The target was the ribosomal silencing factor RsfS from Candidatus Edwardsbacteria, a member of a protein family that keeps the ribosomal subunits from joining.

Target sequence: MVSPGQQLAREIAHLTLNKKAFDVTVLDVRGLSTAADFFVIASGATDIQIRAIRRAIEEGLQPKGIKALHIEGEKTASWLLMDYVDVVVHIMQPRVRDYYNLEALWGDAPREEVKD

The starting design was a 93-residue minibinder with this sequence: NNEGATPAEKIAVEEYLENLFKLVARLLKNPDSAADIKRYIKEAEAKYEELAPHMTEDQRAVAEALIAMLRLIRRHARRRERAAMGLPPDDSQ

The site on RsfS spanned a β-sheet face bearing W79, L81, H90 and M92 as well as the acidic E72 and D83. It also took in a loop at S33–A35 and a largely hydrophobic stretch that included Y99, Y100, L102 and L105. The binder's third helix lay across the sheet, while its first helix met the hydrophobic stretch and the loop. All structures and effects on binding described here were computed, and none was tested by experiment. Each design was compared with the current lead, initially the starting sequence.

## Design 1: R75M

The swap R75M, in the binder's third helix, was predicted to destabilize the complex. Arginine had rested against target H70 and formed salt bridges with E72 and D83. Methionine preserved the H70 contact but could not pair with either acid, which probably explained the loss in this background. The swap was discarded.

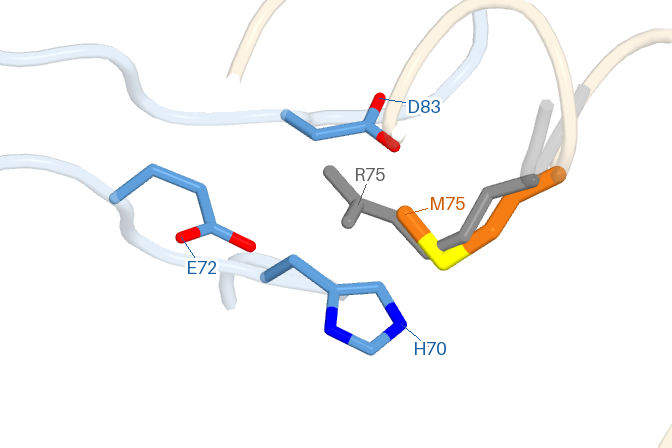
R75M beside target H70, E72 and D83, with the old side chain in gray, the new one in orange and target residues in blue. Here and below, any dashes link polar atoms that lie close in one sampled model; the text goes by what most predictions agree on, which may be fewer bonds.

## Design 2: R75E

With R75E, the modelled interface deteriorated. Glutamate also stayed against target H70, but it gave up the salt bridges and put a negative charge near E72 and D83. New contacts elsewhere, including binder L66 with target W79, apparently did not compensate, and the starting sequence remained the current lead.

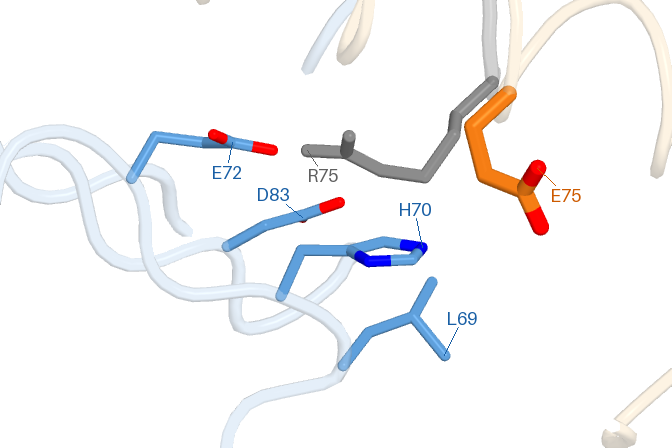
R75E with target L69, H70, E72 and D83.

## Design 3: A65F

A65F, in the third helix, was predicted to stabilize the complex. Alanine had reached only target W79, whereas phenylalanine also met H90, M92 and L102. The ring probably filled a largely hydrophobic space that a methyl group left open. Contacts shifted elsewhere too: binder V24 and L28 gained target L105, while L28 lost W106 and a backbone hydrogen bond with T34. This design became the current lead.

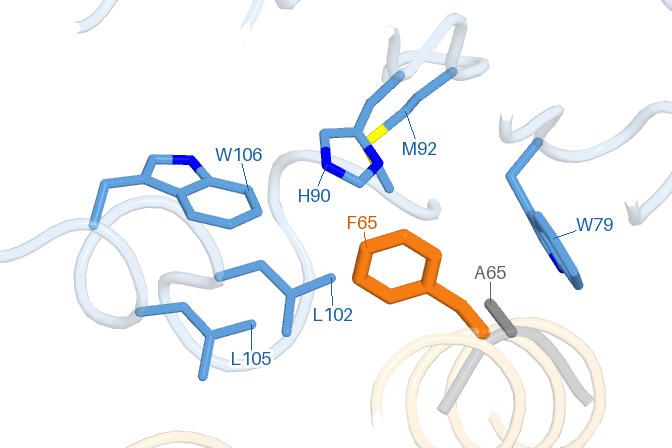
A65F among target W79, H90, M92 and L102.

## Design 4: F65Y/H76R

The modelled interface improved with the double swap F65Y/H76R. Tyrosine kept the ring contacts with target W79, M92 and L102 and formed a hydrogen bond to H90. Farther along the third helix, histidine had touched target A35, D83 and V85 and hydrogen-bonded to D83. Arginine made a salt bridge with that acid and hydrogen bonds to the backbone of A35 and V85.

Both new side chains plausibly suited their polar neighbours better, but their contributions could not be separated. They were carried forward together in the current lead.

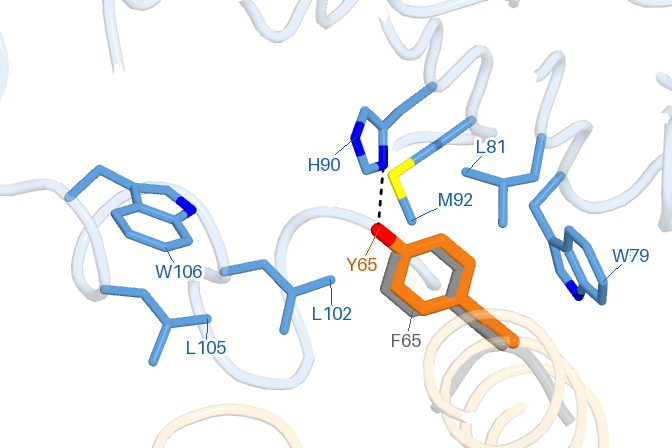
F65Y with target W79, L81, H90, M92 and L102.

## Design 5: L17I

L17I, in the first helix, left the predicted stability essentially unchanged. Leucine had lain against target Y99 and Y100, while the β-branched isoleucine made no persistent contact with the target. This suggested that the leucine contacts contributed little. The current lead was kept.

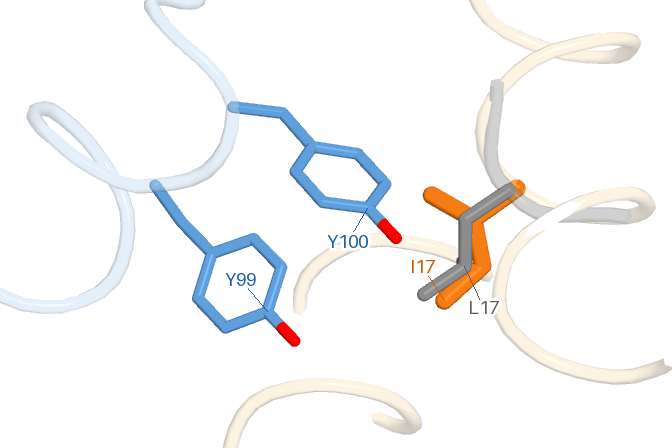
L17I near target Y99 and Y100.

## Design 6: K29I

After the first-helix swap K29I, the modelled interface was neither better nor worse. Lysine's hydrogen bond to the backbone of target L105 disappeared, and isoleucine only grazed L32. A bond from a flexible side chain may gain little over bonding to water, which could explain the tolerance. The swap was not retained.

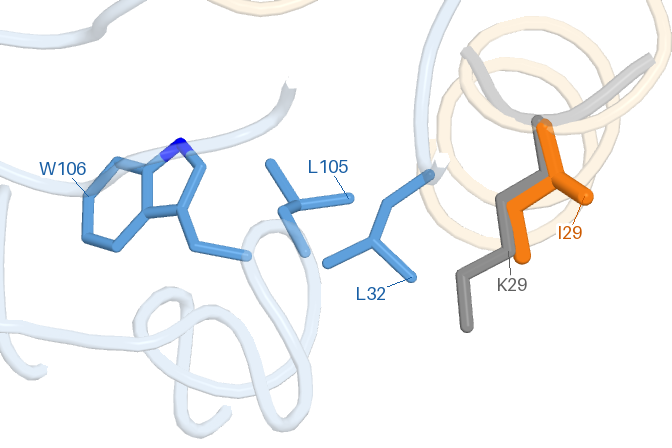
K29I with target L32, L105 and W106.

## Design 7: M69N

M69N was predicted to have no appreciable effect on the complex. Methionine had extended from the third helix onto target L81 and H90, whereas the shorter, polar asparagine merely brushed these residues and L102. New contacts from binder K29, Y65 and L66 to target L105, V96 and Y100, respectively, may have offset the looser fit. The current lead kept M69.

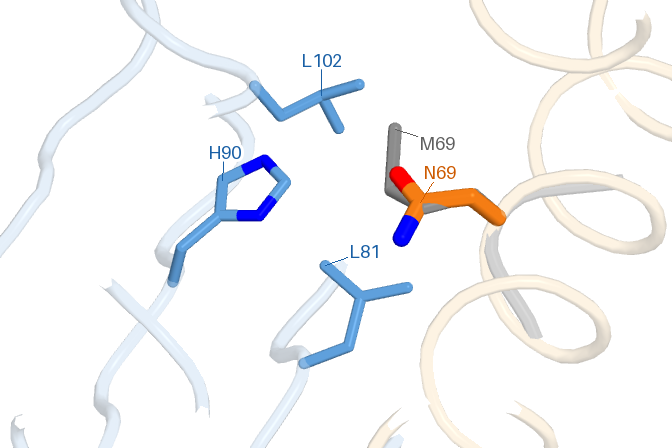
M69N beside target L81, H90 and L102.

## Design 8: A25M

The modelled interface held steady with A25M. Alanine in the first helix had contacted target L105, and methionine reached A104 as well. Elsewhere, binder L66 gained target L105, but binder V62 and L72 lost target V96 and L81, respectively. The added bulk seemed to redistribute contacts without a net benefit, and it was not adopted.

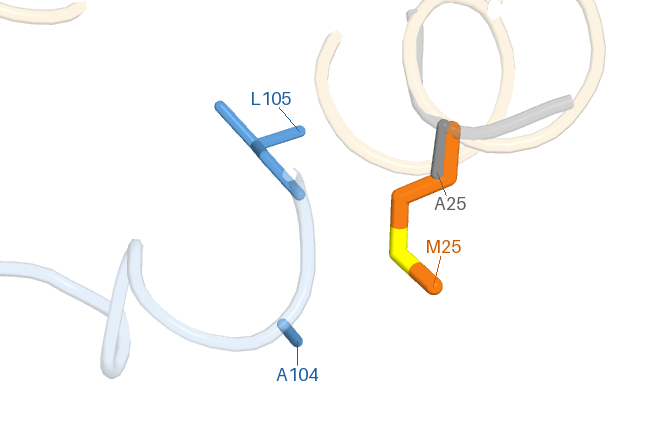
A25M alongside target A104 and L105.

## Design 9: L17M/R76K

Together, L17M/R76K made little difference to predicted stability. Methionine maintained the contacts with target Y99 and Y100 and added a hydrogen bond from its backbone to Y100. Lysine retained the salt bridge with target D83 and the bond to the V85 backbone, though not the bond to A35. Each replacement appeared to conserve most of the earlier chemistry, and the current lead stood.

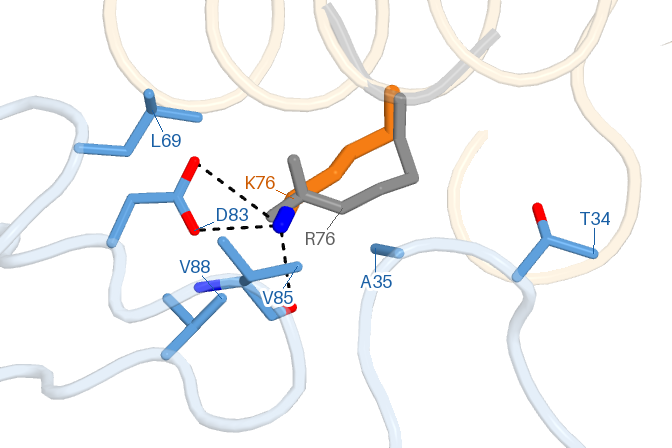
R76K with target T34, A35, D83 and V85.

## Design 10: Y65L/R76V

The pair Y65L/R76V was predicted to destabilize the complex. Leucine still touched target W79, but it lay against E72, L80 and L81 instead of M92 and L102, and the hydrogen bond to H90 was gone. Valine contacted target T34 and A35 without arginine's salt bridge or backbone hydrogen bonds.

The binder also shifted on the target, and its L17, F21 and D58 lost packing against target Y100, L105 and R95, respectively. One or both of the replaced residues therefore probably helped to hold the binder in position. Neither swap was kept.

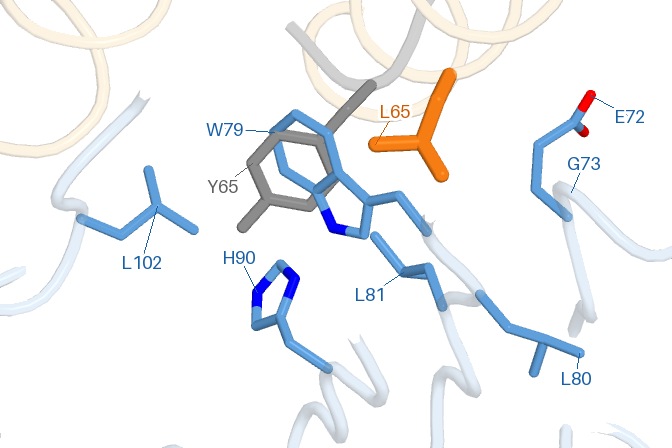
Y65L among target E72, W79, L80, L81, H90 and L102.

## Design 11: E14D/F21M

With E14D/F21M, both in the first helix, the modelled interface stayed comparable to that of the current lead. Glutamate had only skimmed target Y100, and the shorter aspartate had no lasting contact. Phenylalanine had met target Y100, L102 and L105, while methionine met Y99, N101 and L102. A flexible hydrophobic side chain seemed an adequate substitute for the ring, but the pair was not carried forward.

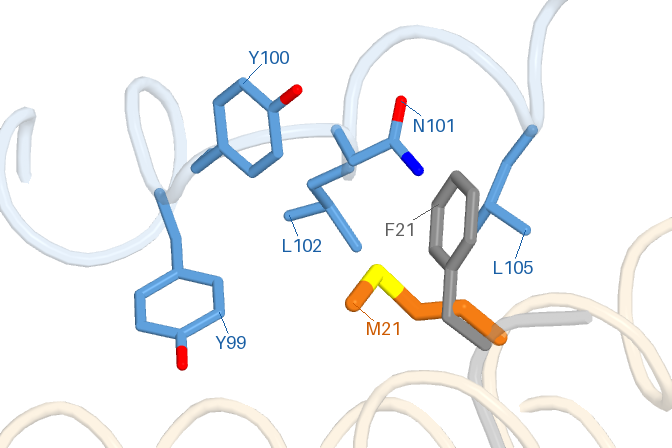
F21M with target Y99, Y100, N101, L102 and L105.

## Design 12: R76Y/S92D

The modelled interface deteriorated on introducing R76Y/S92D. Tyrosine lay along target T34, A35, A36 and V85 and hydrogen-bonded to D83 and the V85 backbone, but it lacked arginine's salt bridge and bond to A35. Binder M69 and L72 also lost target L81, and binder L28 switched its backbone bond from target S33 to T34.

Binder position 92, in a loop, had no sustained target contact before or after. Poor accommodation of the rigid ring at 76 was thus the likelier cause, although it was not tested alone. The current lead was unchanged.

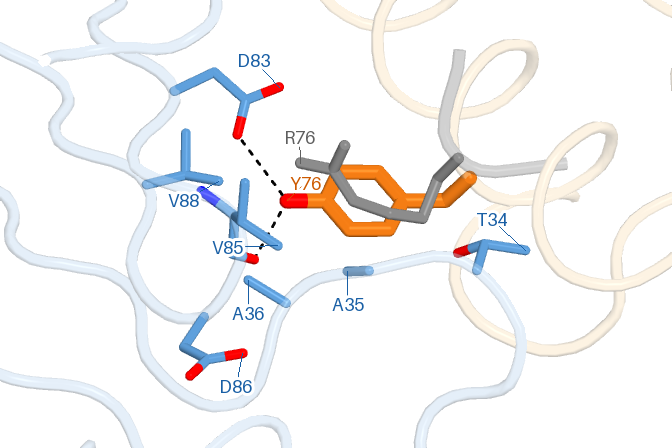
R76Y beside target T34, A35, A36, D83 and V85.

## Design 13: D58L/R76Q

D58L/R76Q was predicted to leave the complex about as stable as before. Leucine, in the third helix, gave up aspartate's salt bridge with target R95 but lay against R95, V96 and Y99. Glutamine lost the salt bridge with target D83 while preserving the hydrogen bonds to the backbone of A35 and V85. Those bonds may have mattered more than the charge, or the leucine may have compensated for a loss. Both swaps were set aside.

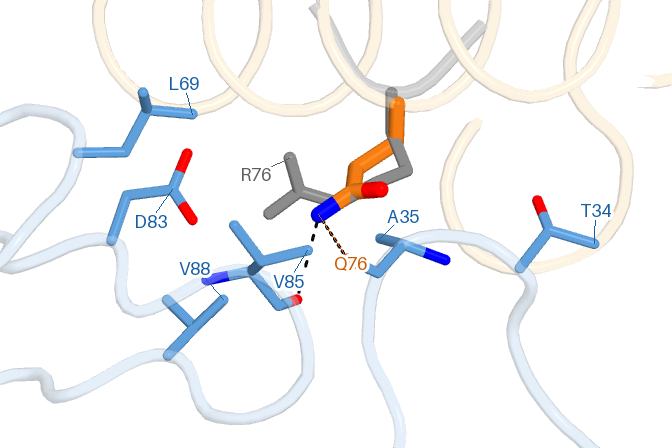
R76Q near target T34, A35, D83 and V85.

## Design 14: D91P

No clear change in predicted stability followed D91P. Aspartate in the binder's terminal loop had touched target L69, and proline lost that contact without altering any others. The loop contact appeared dispensable, and the current lead was retained.

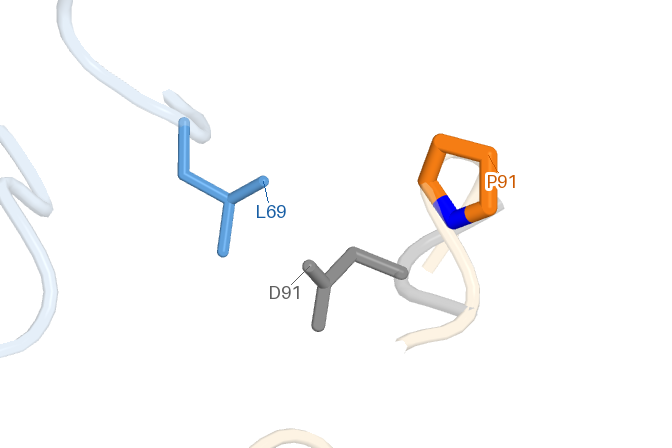
D91P and target L69.

## Design 15: F21W/R75A

The combination F21W/R75A was predicted to be roughly neutral. Tryptophan engaged target Y100, L102 and L105, as phenylalanine had, while alanine lost arginine's contact with target H70 and its salt bridge with D83.

This contrasted with the predicted cost of replacing R75 in the starting sequence. Binder R76 now also paired with target D83, and R75 no longer bridged to E72 in the current lead, so it may have become less important. Compensation by tryptophan could not be excluded. The pair was not adopted.

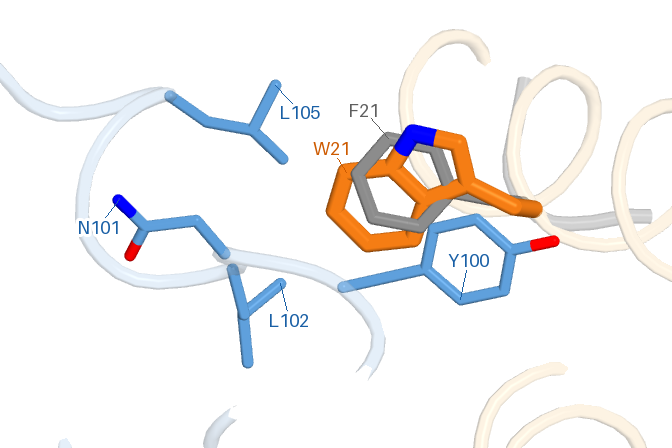
F21W with target Y100, N101, L102 and L105.

## Design 16: E14L/A25E

E14L/A25E left the modelled interface on a par with that of the current lead. Leucine made only glancing contact with target Y99 and Y100, much as glutamate had with Y100. At binder position 25, alanine's contact with target L105 gave way to a faint approach to A104 and L105. Neither new side chain seemed engaged enough to matter, and neither was kept.

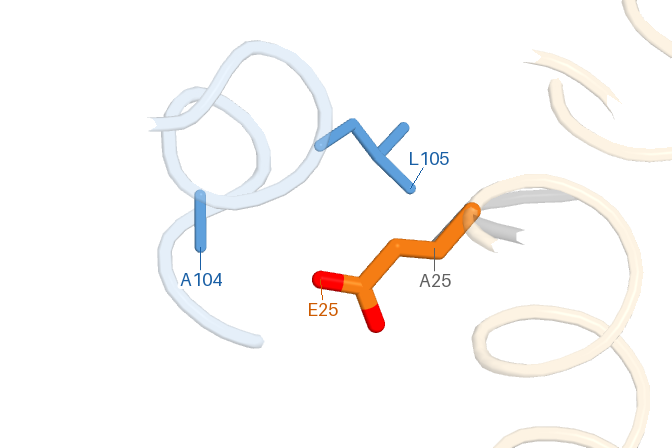
A25E next to target A104 and L105.

## Design 17: E18R

The first-helix charge reversal E18R was predicted neither to stabilize nor to destabilize the complex. Glutamate had taken part in a backbone hydrogen bond with target Y100, whereas arginine only brushed that residue. Neither formed a salt bridge with the target, which may explain the indifference to charge. The swap was not retained.

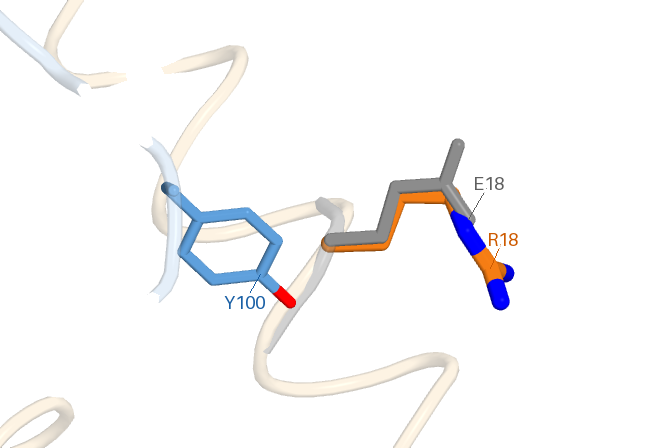
E18R beside target Y100.

## The final design and the preferences of the site

The best design overall was design 4, which differed from the start by A65Y/H76R and was predicted to form a far more stable complex.

Final sequence: NNEGATPAEKIAVEEYLENLFKLVARLLKNPDSAADIKRYIKEAEAKYEELAPHMTEDQRAVAEYLIAMLRLIRRRARRRERAAMGLPPDDSQ

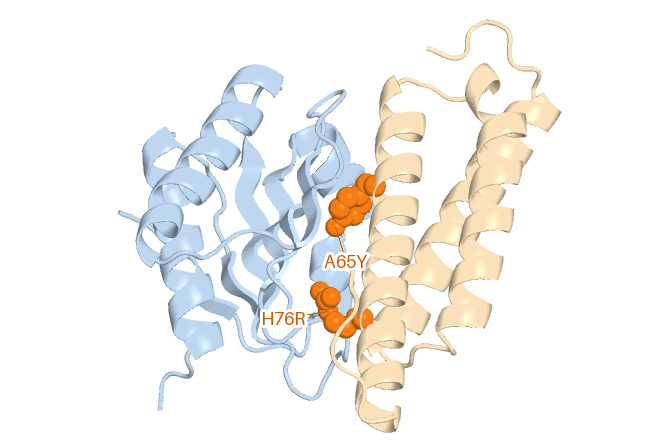
The whole final complex, with the target in pale blue, the binder in pale orange and binder Y65 and R76 as orange spheres.

The predictions favored a binder anchored through its third helix. At position 65 they favored an aromatic ring reaching target W79, H90, M92 and L102. Phenylalanine gave the only gain traced to a single swap, and tyrosine added a hydrogen bond to H90. At position 76 they favored a long, flexible hydrogen-bond donor directed at the target backbone around A35 and V85. Arginine also paired with D83, while lysine and glutamine were tolerated in double swaps.

Around these positions, the final model placed binder R71 and R75 opposite target E72 and D83, respectively. Binder F21 covered target Y100, L102 and L105, and other large hydrophobic residues were tolerated there in double swaps. Swaps tried at binder positions 14, 17, 18, 25, 29, 58, 69 and 91 brought no clear predicted gain or loss.

The predictions disfavored methionine or glutamate at 75 when that arginine was the only salt-bridge partner of target D83. They also disfavored leucine at 65 combined with valine at 76, and tyrosine at 76 combined with S92D.